# Substitutions in a minibinder against an Acinetobacter integrase core domain protein

The binder covers a stretch of β-strands on its target, an integrase core domain protein from Acinetobacter. Aliphatic side chains and a tryptophan make much of this surface hydrophobic, while adjoining loops supply polar and charged groups.

Target sequence: MDRQFTVTQPNKVWTTDITYIRTKQGWLYLCVMLDLFSRRIVGWQTSHRIDRQLVCDTFNYAMARQGYPTGVMVHSDQGSQYFSRDFRALLLTNDCTQSMSRSLAQYTAHVGIMQ

Starting binder: EEKVRVLAAQRIEDDGEPKALVLFFRPGDDKLYAALKNLEPDEEVEAVEDGESSVTFDPEDADIYEVSGAQ

This is the structural model for those sequences.
């Protein structure tokens, strides 16, 4: 999903995605959270495992570095690891929300994006 | 030869070899990129936390990845 809402200040929307990086040791997964307004990287982490801990760690790092802002919406174009109970609970605990792209081709039907 | 806007960089090791993982924007492109570049001995990786710096690197010396969810 691209920008259906234009942001006018930092720490309102963070976009996130995971990039697969090929290394000699195998795959390295890079999770990035970017502030949509400032286009600054507010948090990033790497892991050899693509799981809920990677996403949670990235969010916790970003929150700490930004001074624990409230009301942040975390937006992703990718789905499975962002549906973890741990990540959703983490967002709720920090008074933040989650959003996902509507243009997810094969994944749209299983997420409950039902109109 | 193109100037890039480095947003973050981190030292990592790949099979015992030091590398920099660099996140950056390219001029005229709204996409975020990641690159692995080899590090020389004693080469420092500049941490970019709240600012941006311009760094030139040779794409043939780095593996470049598009980070699709960033824009």
């Amino acid at each position: 999903m691209d920008r259906q809402f234009t942001v006018t200040q930092p720490n309102k929307v963070w976009t996130t995605d995971i990039t697969y990086i090929r290394t000699k040791q195998g795959w390295l997964y890079l999770c990035v959270m970017l502030d949509l307004f400032s286009r600054r990287i507010v948090g990033w982490q790497t892991s050899h495992r693509i799981d809920r801990q990677l996403v949670c760690d990235t969010f916790n790092y970003a929150m700490a570095r930004q001074g624990y802002p409230t009301g942040v919406m975390v937006h992703s174009d990718q789905g499975s690891q962002y549906f973890s109970r741990d990540f959703r609970a983490l967002l709720l605990t920090n008074d933040c929300t989650q959003s996902m792209s509507r243009s997810l081709a094969q994944y749209t039907a299983h997420v409950g994006i039902m109109q | 030869e193109e100037k890039v806007r480095v947003l973050a960089a981190q030292r990592i090791e790949d099979d015992g070899e030091p590398k920099a993982l660099v996140l950056f924007f390219r001029p005229g492109d709204d996409k975020l990129y990641a690159a692995l570049k080899n590090l020389e001995p004693d080469e420092e990786v500049e941490a970019v936390e709240d600012g941006e710096s311009s760094v030139t690197f040779d794409p043939e010396d780095a593996d470049i990845y598009e980070v699709s969810g960033a824009q």

All structures and effects on binding are computed rather than measured, and reflect how a structure prediction model judges the interface. Each mutant is made from, and compared with, the current lead, initially the starting binder. Residues belong to the binder unless marked as the target's.

## F25R, D63E and A70L

The first mutant changes F to R at position 25, D to E at position 63 and A to L at position 70. F25 rests against target R39, D63 has no stable contact, and A70 grazes target T15 and L34.

Predicted binding is stronger, and this mutant becomes the current lead. L70 packs against target T15, T16, D17, V32 and L34, plausibly burying more surface. R25 hydrogen-bonds to the backbone of target R39 despite their like charges. Either could explain the gain.

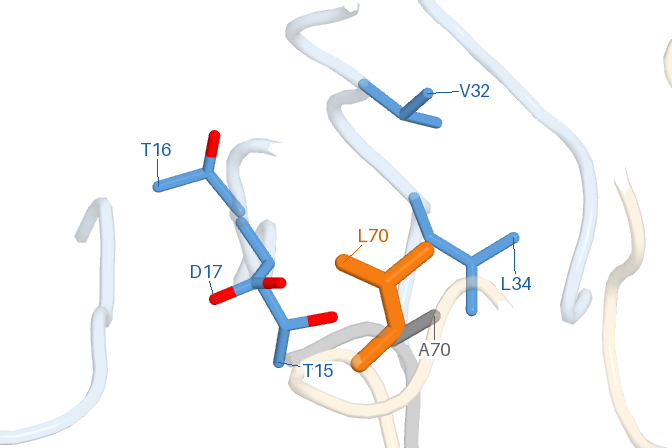
A to L at position 70 (old side chain gray, new orange), with target T15, D17, V32 and L34 in blue. The close-ups each come from a single predicted structure, whose polar contacts are dashed; the text counts only contacts that most of the models share.

## D14Y, Y65I and V67L

Next come D to Y at position 14, Y to I at position 65 and V to L at position 67. D14 hydrogen-bonds to the target backbone at K24 and Q25, as Y65 does at target R22; V67 touches target V32.

Predicted affinity decreases. The binder shifts, Y14 reaches target W27 and H48, and I65 lacks the tyrosine's hydrogen bond. E17 also loses its salt bridge to target K24, so the new contacts may not repay those lost.

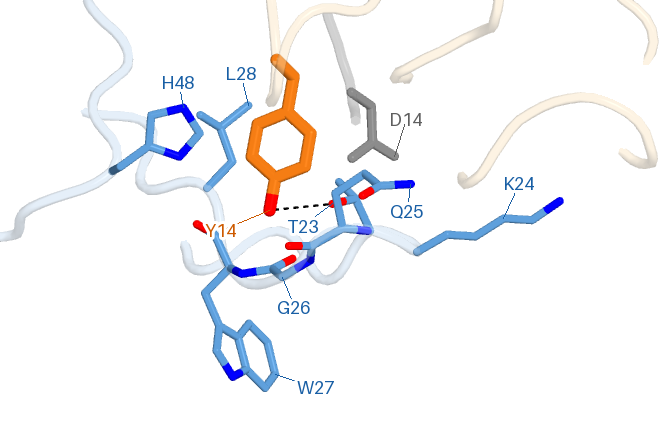
D to Y at position 14, beside target T23 through L28 and H48.

## D14E, L21N and E49W

This mutant combines D to E at position 14, L to N at position 21 and E to W at position 49. D14 holds the target's K24 loop, L21 lies near target I21 and L30, and E49 pairs with target R65.

It ranks far lower, and no reliable placement emerges. A polar asparagine may suit the hydrophobic surface poorly, but there are no contacts to confirm this.

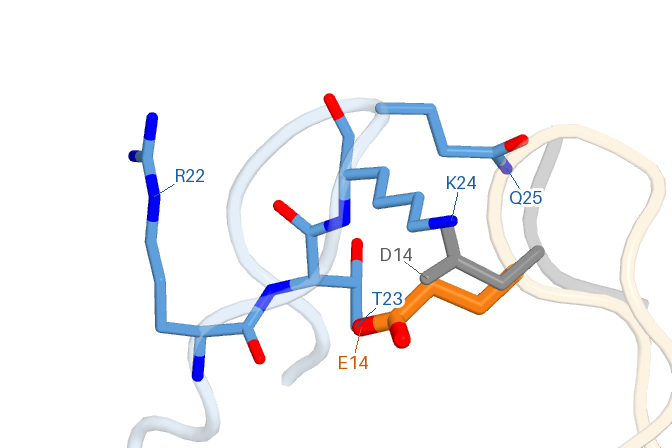
D to E at position 14, overlaid on the earlier pose beside target R22 through Q25.

## E1M, Q10E and N38P

The substitutions are E to M at position 1, Q to E at position 10 and N to P at position 38. Only Q10 has a steady partner, hydrogen-bonding to target T46.

Predicted binding is essentially unchanged, so the current lead stays. E10 merely brushes target W44, suggesting that the glutamine's bond is dispensable.

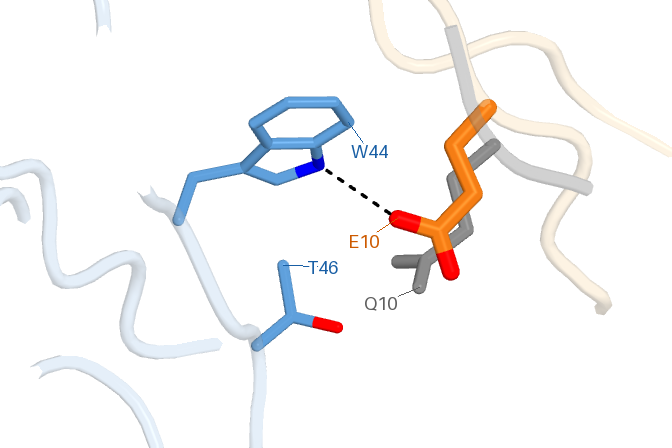
Q to E at position 10, near target W44 and T46.

## Q10E, D30N and N38P

Here Q to E at position 10 and N to P at position 38 join D to N at position 30. Q10 bonds to target T46, while D30 skims target R39.

The mutant ranks about level and is not kept. E10 lies against target W44 and the N30 backbone bonds to target R39, without evident net benefit.

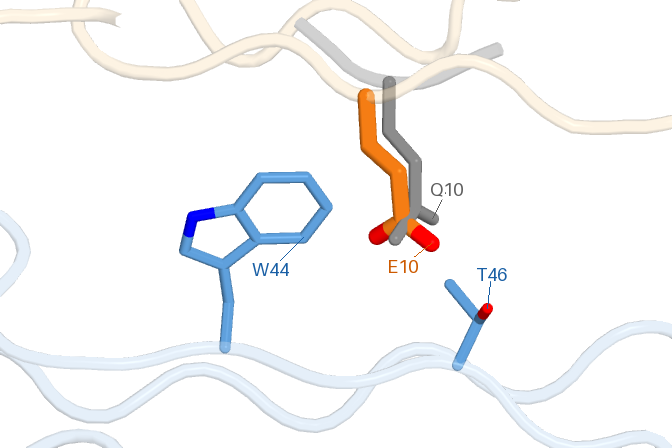
Target W44 and T46 around Q to E at position 10.

## E13D, L36F and E49H

This mutant changes E to D at position 13, L to F at position 36 and E to H at position 49. E13 grazes target Q25, L36 touches target I21, and E49 pairs with target R65.

Predicted affinity holds steady, leaving the current lead in place. F36 extends to target T23 and L28, and H49 bonds to target Y61. Losing the salt bridge and Y65's hydrogen bond may offset these additions.

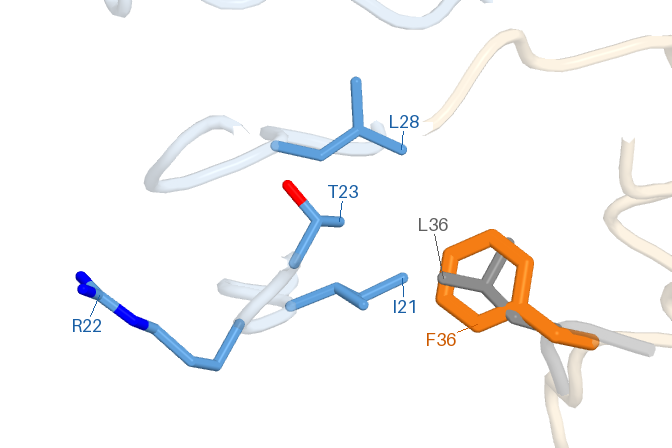
L to F at position 36, beside target I21, T23 and L28.

## R25G, L36M and Q71E

R to G at position 25 accompanies L to M at position 36 and Q to E at position 71. R25 bonds to target R39, which Q71 only brushes, and L36 meets target I21.

The modelled interface deteriorates. M36 adds target T23, but G25 and E71 make no lasting contact, and L70 loses much of its packing. Removing the arginine may loosen this end of the interface.

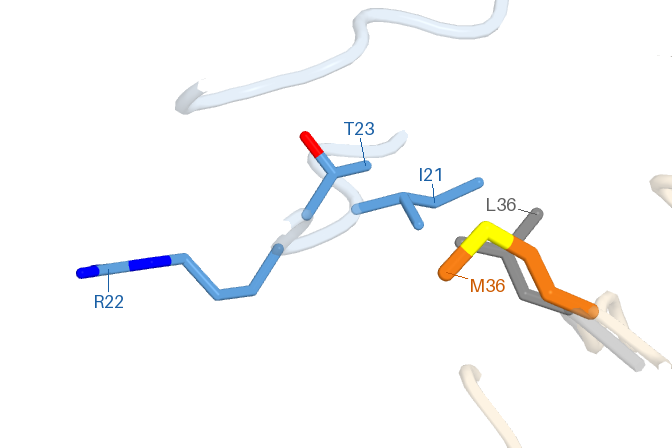
L to M at position 36, with target I21, R22 and T23.

## L23Y, Y65Q and L70F

The substitutions are L to Y at position 23, Y to Q at position 65 and L to F at position 70. L23 covers target I41 and W44, Y65 covers target I21, and L70's partners include target V32 and L34.

Predicted binding is much weaker. The binder docks differently, with Y23 at target L28, Q65 at target W44 and F70 at target Q25 and H48. Altering three packing residues together probably spoils the original fit.

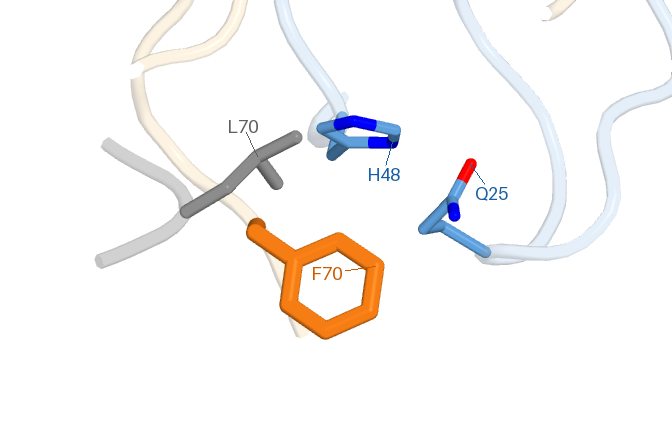
L to F at position 70 near target Q25 and H48, with the old binder overlaid on the new pose.

## A8H, Q10P and L32F

This mutant carries A to H at position 8, Q to P at position 10 and L to F at position 32. The original residues contact target W44, T46 and I41, respectively.

The combination is predicted to weaken binding. F32 gains target L34 and R39, but R25 loses its hold on target R39 and L7 leaves target I41. The larger rings may crowd their neighbours, and proline may distort the first strand.

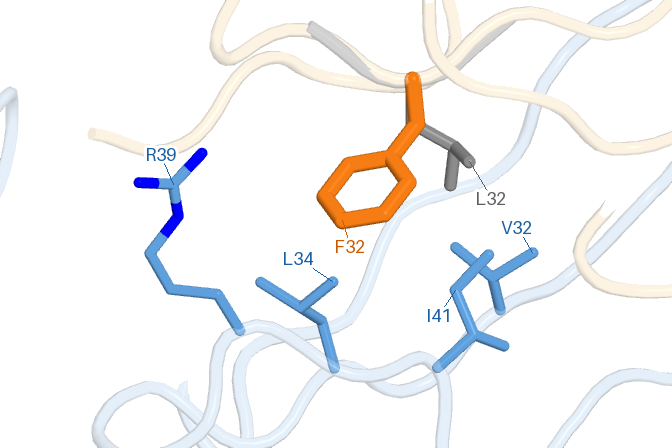
L to F at position 32, among target L34, R39 and I41.

## Q10E, E49A and G69E

Now Q to E at position 10 joins E to A at position 49 and G to E at position 69. Q10 bonds to target T46, E49 pairs with target R65, and G69 skims target T16, D17 and D77.

Predicted affinity increases, and all three substitutions are carried forward. E69 forms a salt bridge with target R39, packs against target L34 and bonds through its backbone to target T15. L70 moves to target F5, and E10 bonds to target W44. Since E10 brings no gain in earlier combinations, E69 is the likeliest contributor, though it is not tested alone.

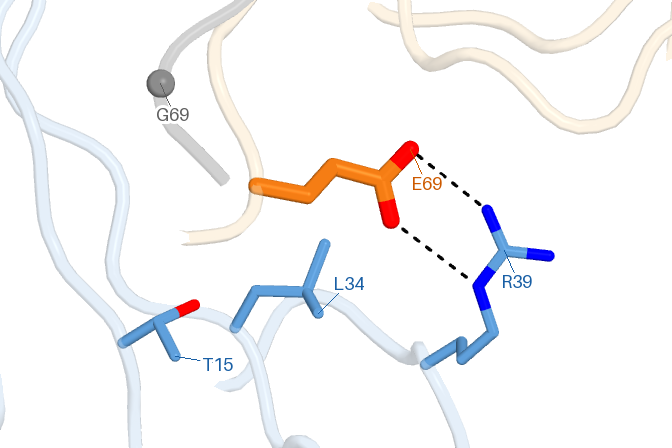
G to E at position 69 near target T15, L34 and R39, with the old binder overlaid on the new pose.

## D30N, E46P and S54T

The changes are D to N at position 30, E to P at position 46 and S to T at position 54. Only D30 engages the target, through a backbone hydrogen bond and a salt bridge to target R39.

This mutant ranks higher and becomes the current lead. N30 keeps just the backbone bond, P46 and T54 have no steady partners, and I12 now meets target L28. These contacts do not clearly explain the gain.

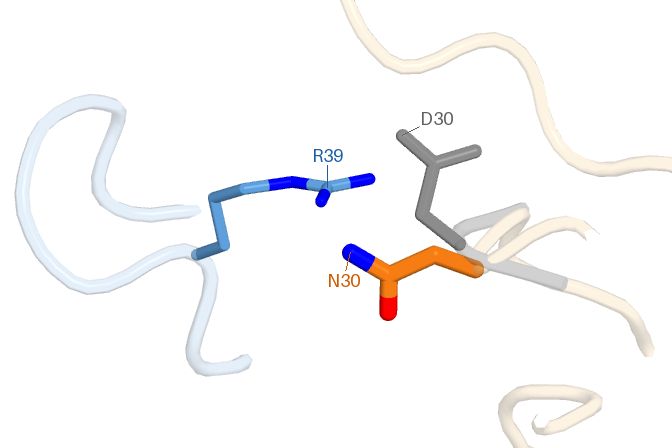
D to N at position 30, beside target R39.

## A9G, L21E and L70E

This mutant takes A to G at position 9 and L to E at positions 21 and 70. A9 grazes target W44, while L21 and L70 rest on target L30 and F5, respectively.

Predicted affinity decreases sharply, and the binder cannot be placed with confidence. Putting charges against hydrophobic partners is a plausible cause, and glycine may also destabilize the strand.

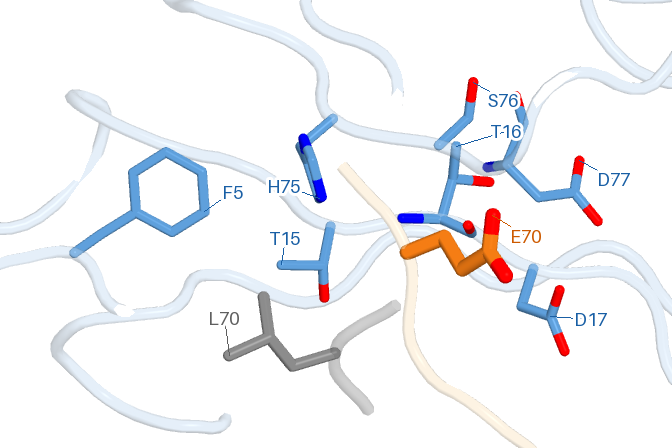
L to E at position 70, overlaid on the earlier pose near target F5, T15 and H75.

## D14S, G51E and E69Y

D to S at position 14 comes with G to E at position 51 and E to Y at position 69. D14 grips the target's K24 loop, G51 has no steady partner, and E69 pairs with target R39.

The modelled interface deteriorates greatly. S14 and Y69 scarcely reach target T23 and T15, respectively. Although D15 makes new bonds to the loop, these apparently cannot replace two polar anchors.

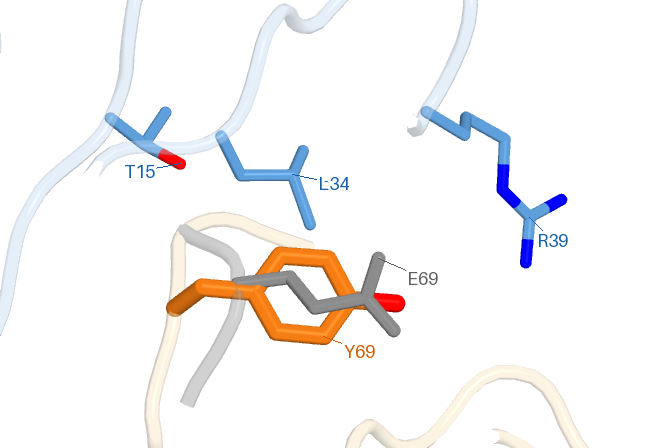
E to Y at position 69, with target T15, L34 and R39.

## R25K, E63M and L70I

The substitutions are R to K at position 25, E to M at position 63 and L to I at position 70. R25 bonds to the backbone of target R39, E63 brushes target R22, and L70 touches target F5.

Predicted binding is far weaker. The binder shifts, I70 moves to target L34 and R39, and neither K25 nor N30 bonds to target R39. Lysine keeps the charge but may lack the hydrogen-bonding geometry of arginine, while β-branched isoleucine may redirect the tail.

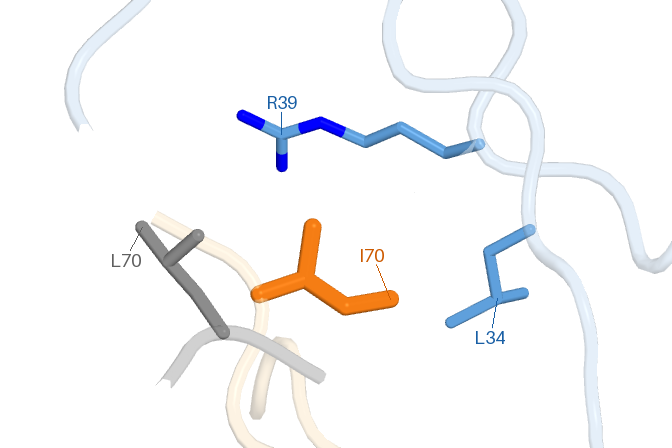
L to I at position 70 near target L34 and R39, with the old binder overlaid on the new pose.

## E52L, L70A and Q71L

This mutant changes E to L at position 52, L to A at position 70 and Q to L at position 71. E52 lacks a stable contact, L70 meets target F5, and Q71 hydrogen-bonds to target D17.

It ranks about the same and is not adopted. A70 loses contact, but L71 settles against target F5 and H75, suggesting that one leucine stands in for the other.

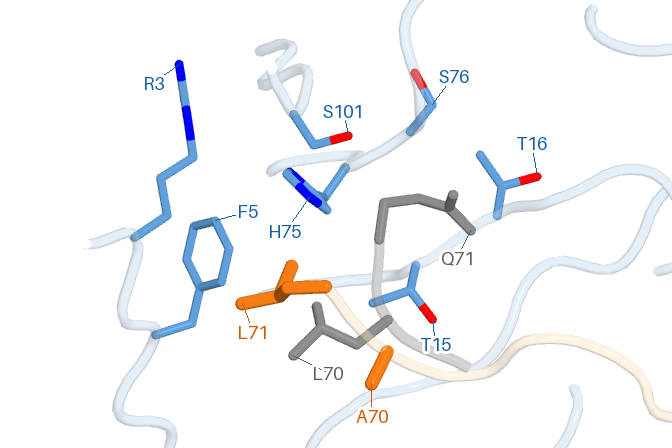
Q to L at position 71 and L to A at position 70, near target F5 and H75.

## A9W, D14W and E66Q

Here A to W at position 9 joins D to W at position 14 and E to Q at position 66. D14 bonds to the target's K24 loop, while A9 and E66 skim target W44 and T19, respectively.

The mutant ranks much lower. W14 spreads over target T23, Q25, W27, L28 and H48, but E10, I12 and D15 each lose a contact. The added bulk may dislodge the first strand.

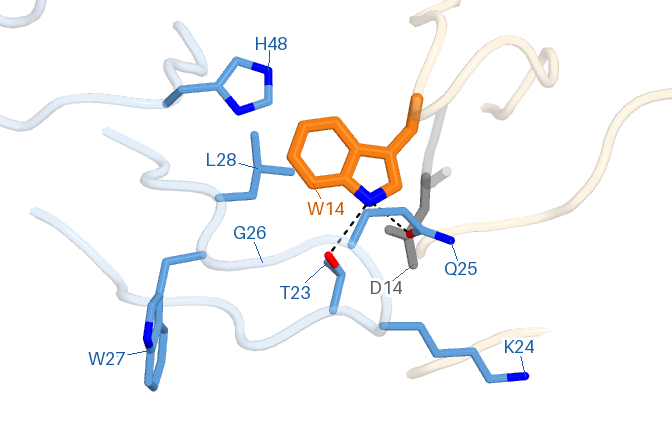
D to W at position 14, beside target T23 through L28 and H48.

## E13F, D14S and L23V

This mutant combines E to F at position 13, D to S at position 14 and L to V at position 23. E13 grazes target Q25, D14 bonds to the same loop, and L23 spans target L30 and I41.

Together they are predicted to weaken binding greatly. S14 hardly reaches the loop, V23 retains only target I41, and E17 loses its salt bridge. The shorter side chains probably sacrifice both hydrogen bonding and packing.

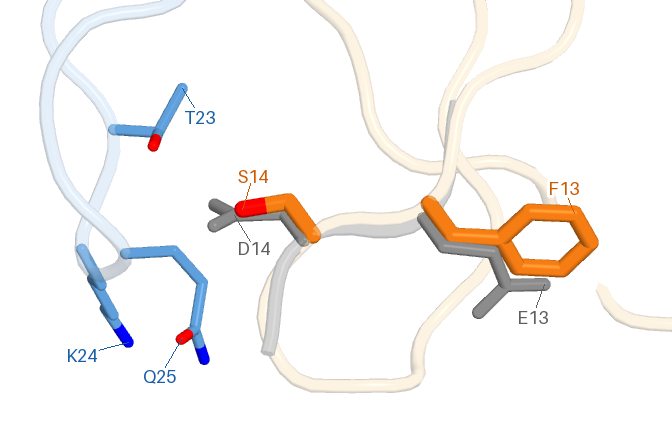
D to S at position 14 and E to F at position 13, near target T23, K24 and Q25.

## The final design and what the target wants

The best design keeps R25, E63 and L70, then E10, A49 and E69, and finally N30, P46 and T54. It ranks far higher than the starting binder, and its interface is predicted with confidence.

Final binder: EEKVRVLAAERIEDDGEPKALVLFRRPGDNKLYAALKNLEPDEEVPAVADGESTVTFDPEDAEIYEVSELQ

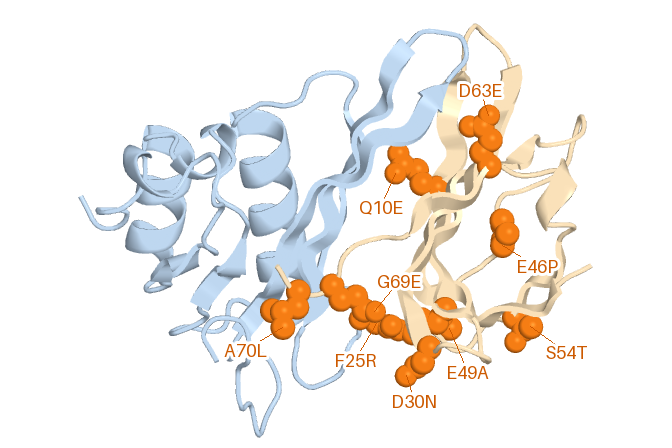
The final complex, with the target pale blue, the binder pale orange and side chains changed from the start as orange spheres.

The predictions favor a hydrophobic centre, with leucines at positions 7, 21, 23 and 32 covering target L30 and I41, and a small A8 against target W44. Y65 both packs against target I21 and bonds to the backbone of target R22. In the tail, V67 meets target V32, and a leucine at position 70 or 71 covers target F5.

Around this centre they favor precisely placed polar groups: D14 and E17 at the target's K24 loop, and R25 and acidic E69 at target R39. They argue against replacing D14, putting polar residues at position 21, resizing L23 or removing the hydrogen-bonding groups of R25 and Y65. Because every mutant carries several substitutions, each of these preferences remains an inference.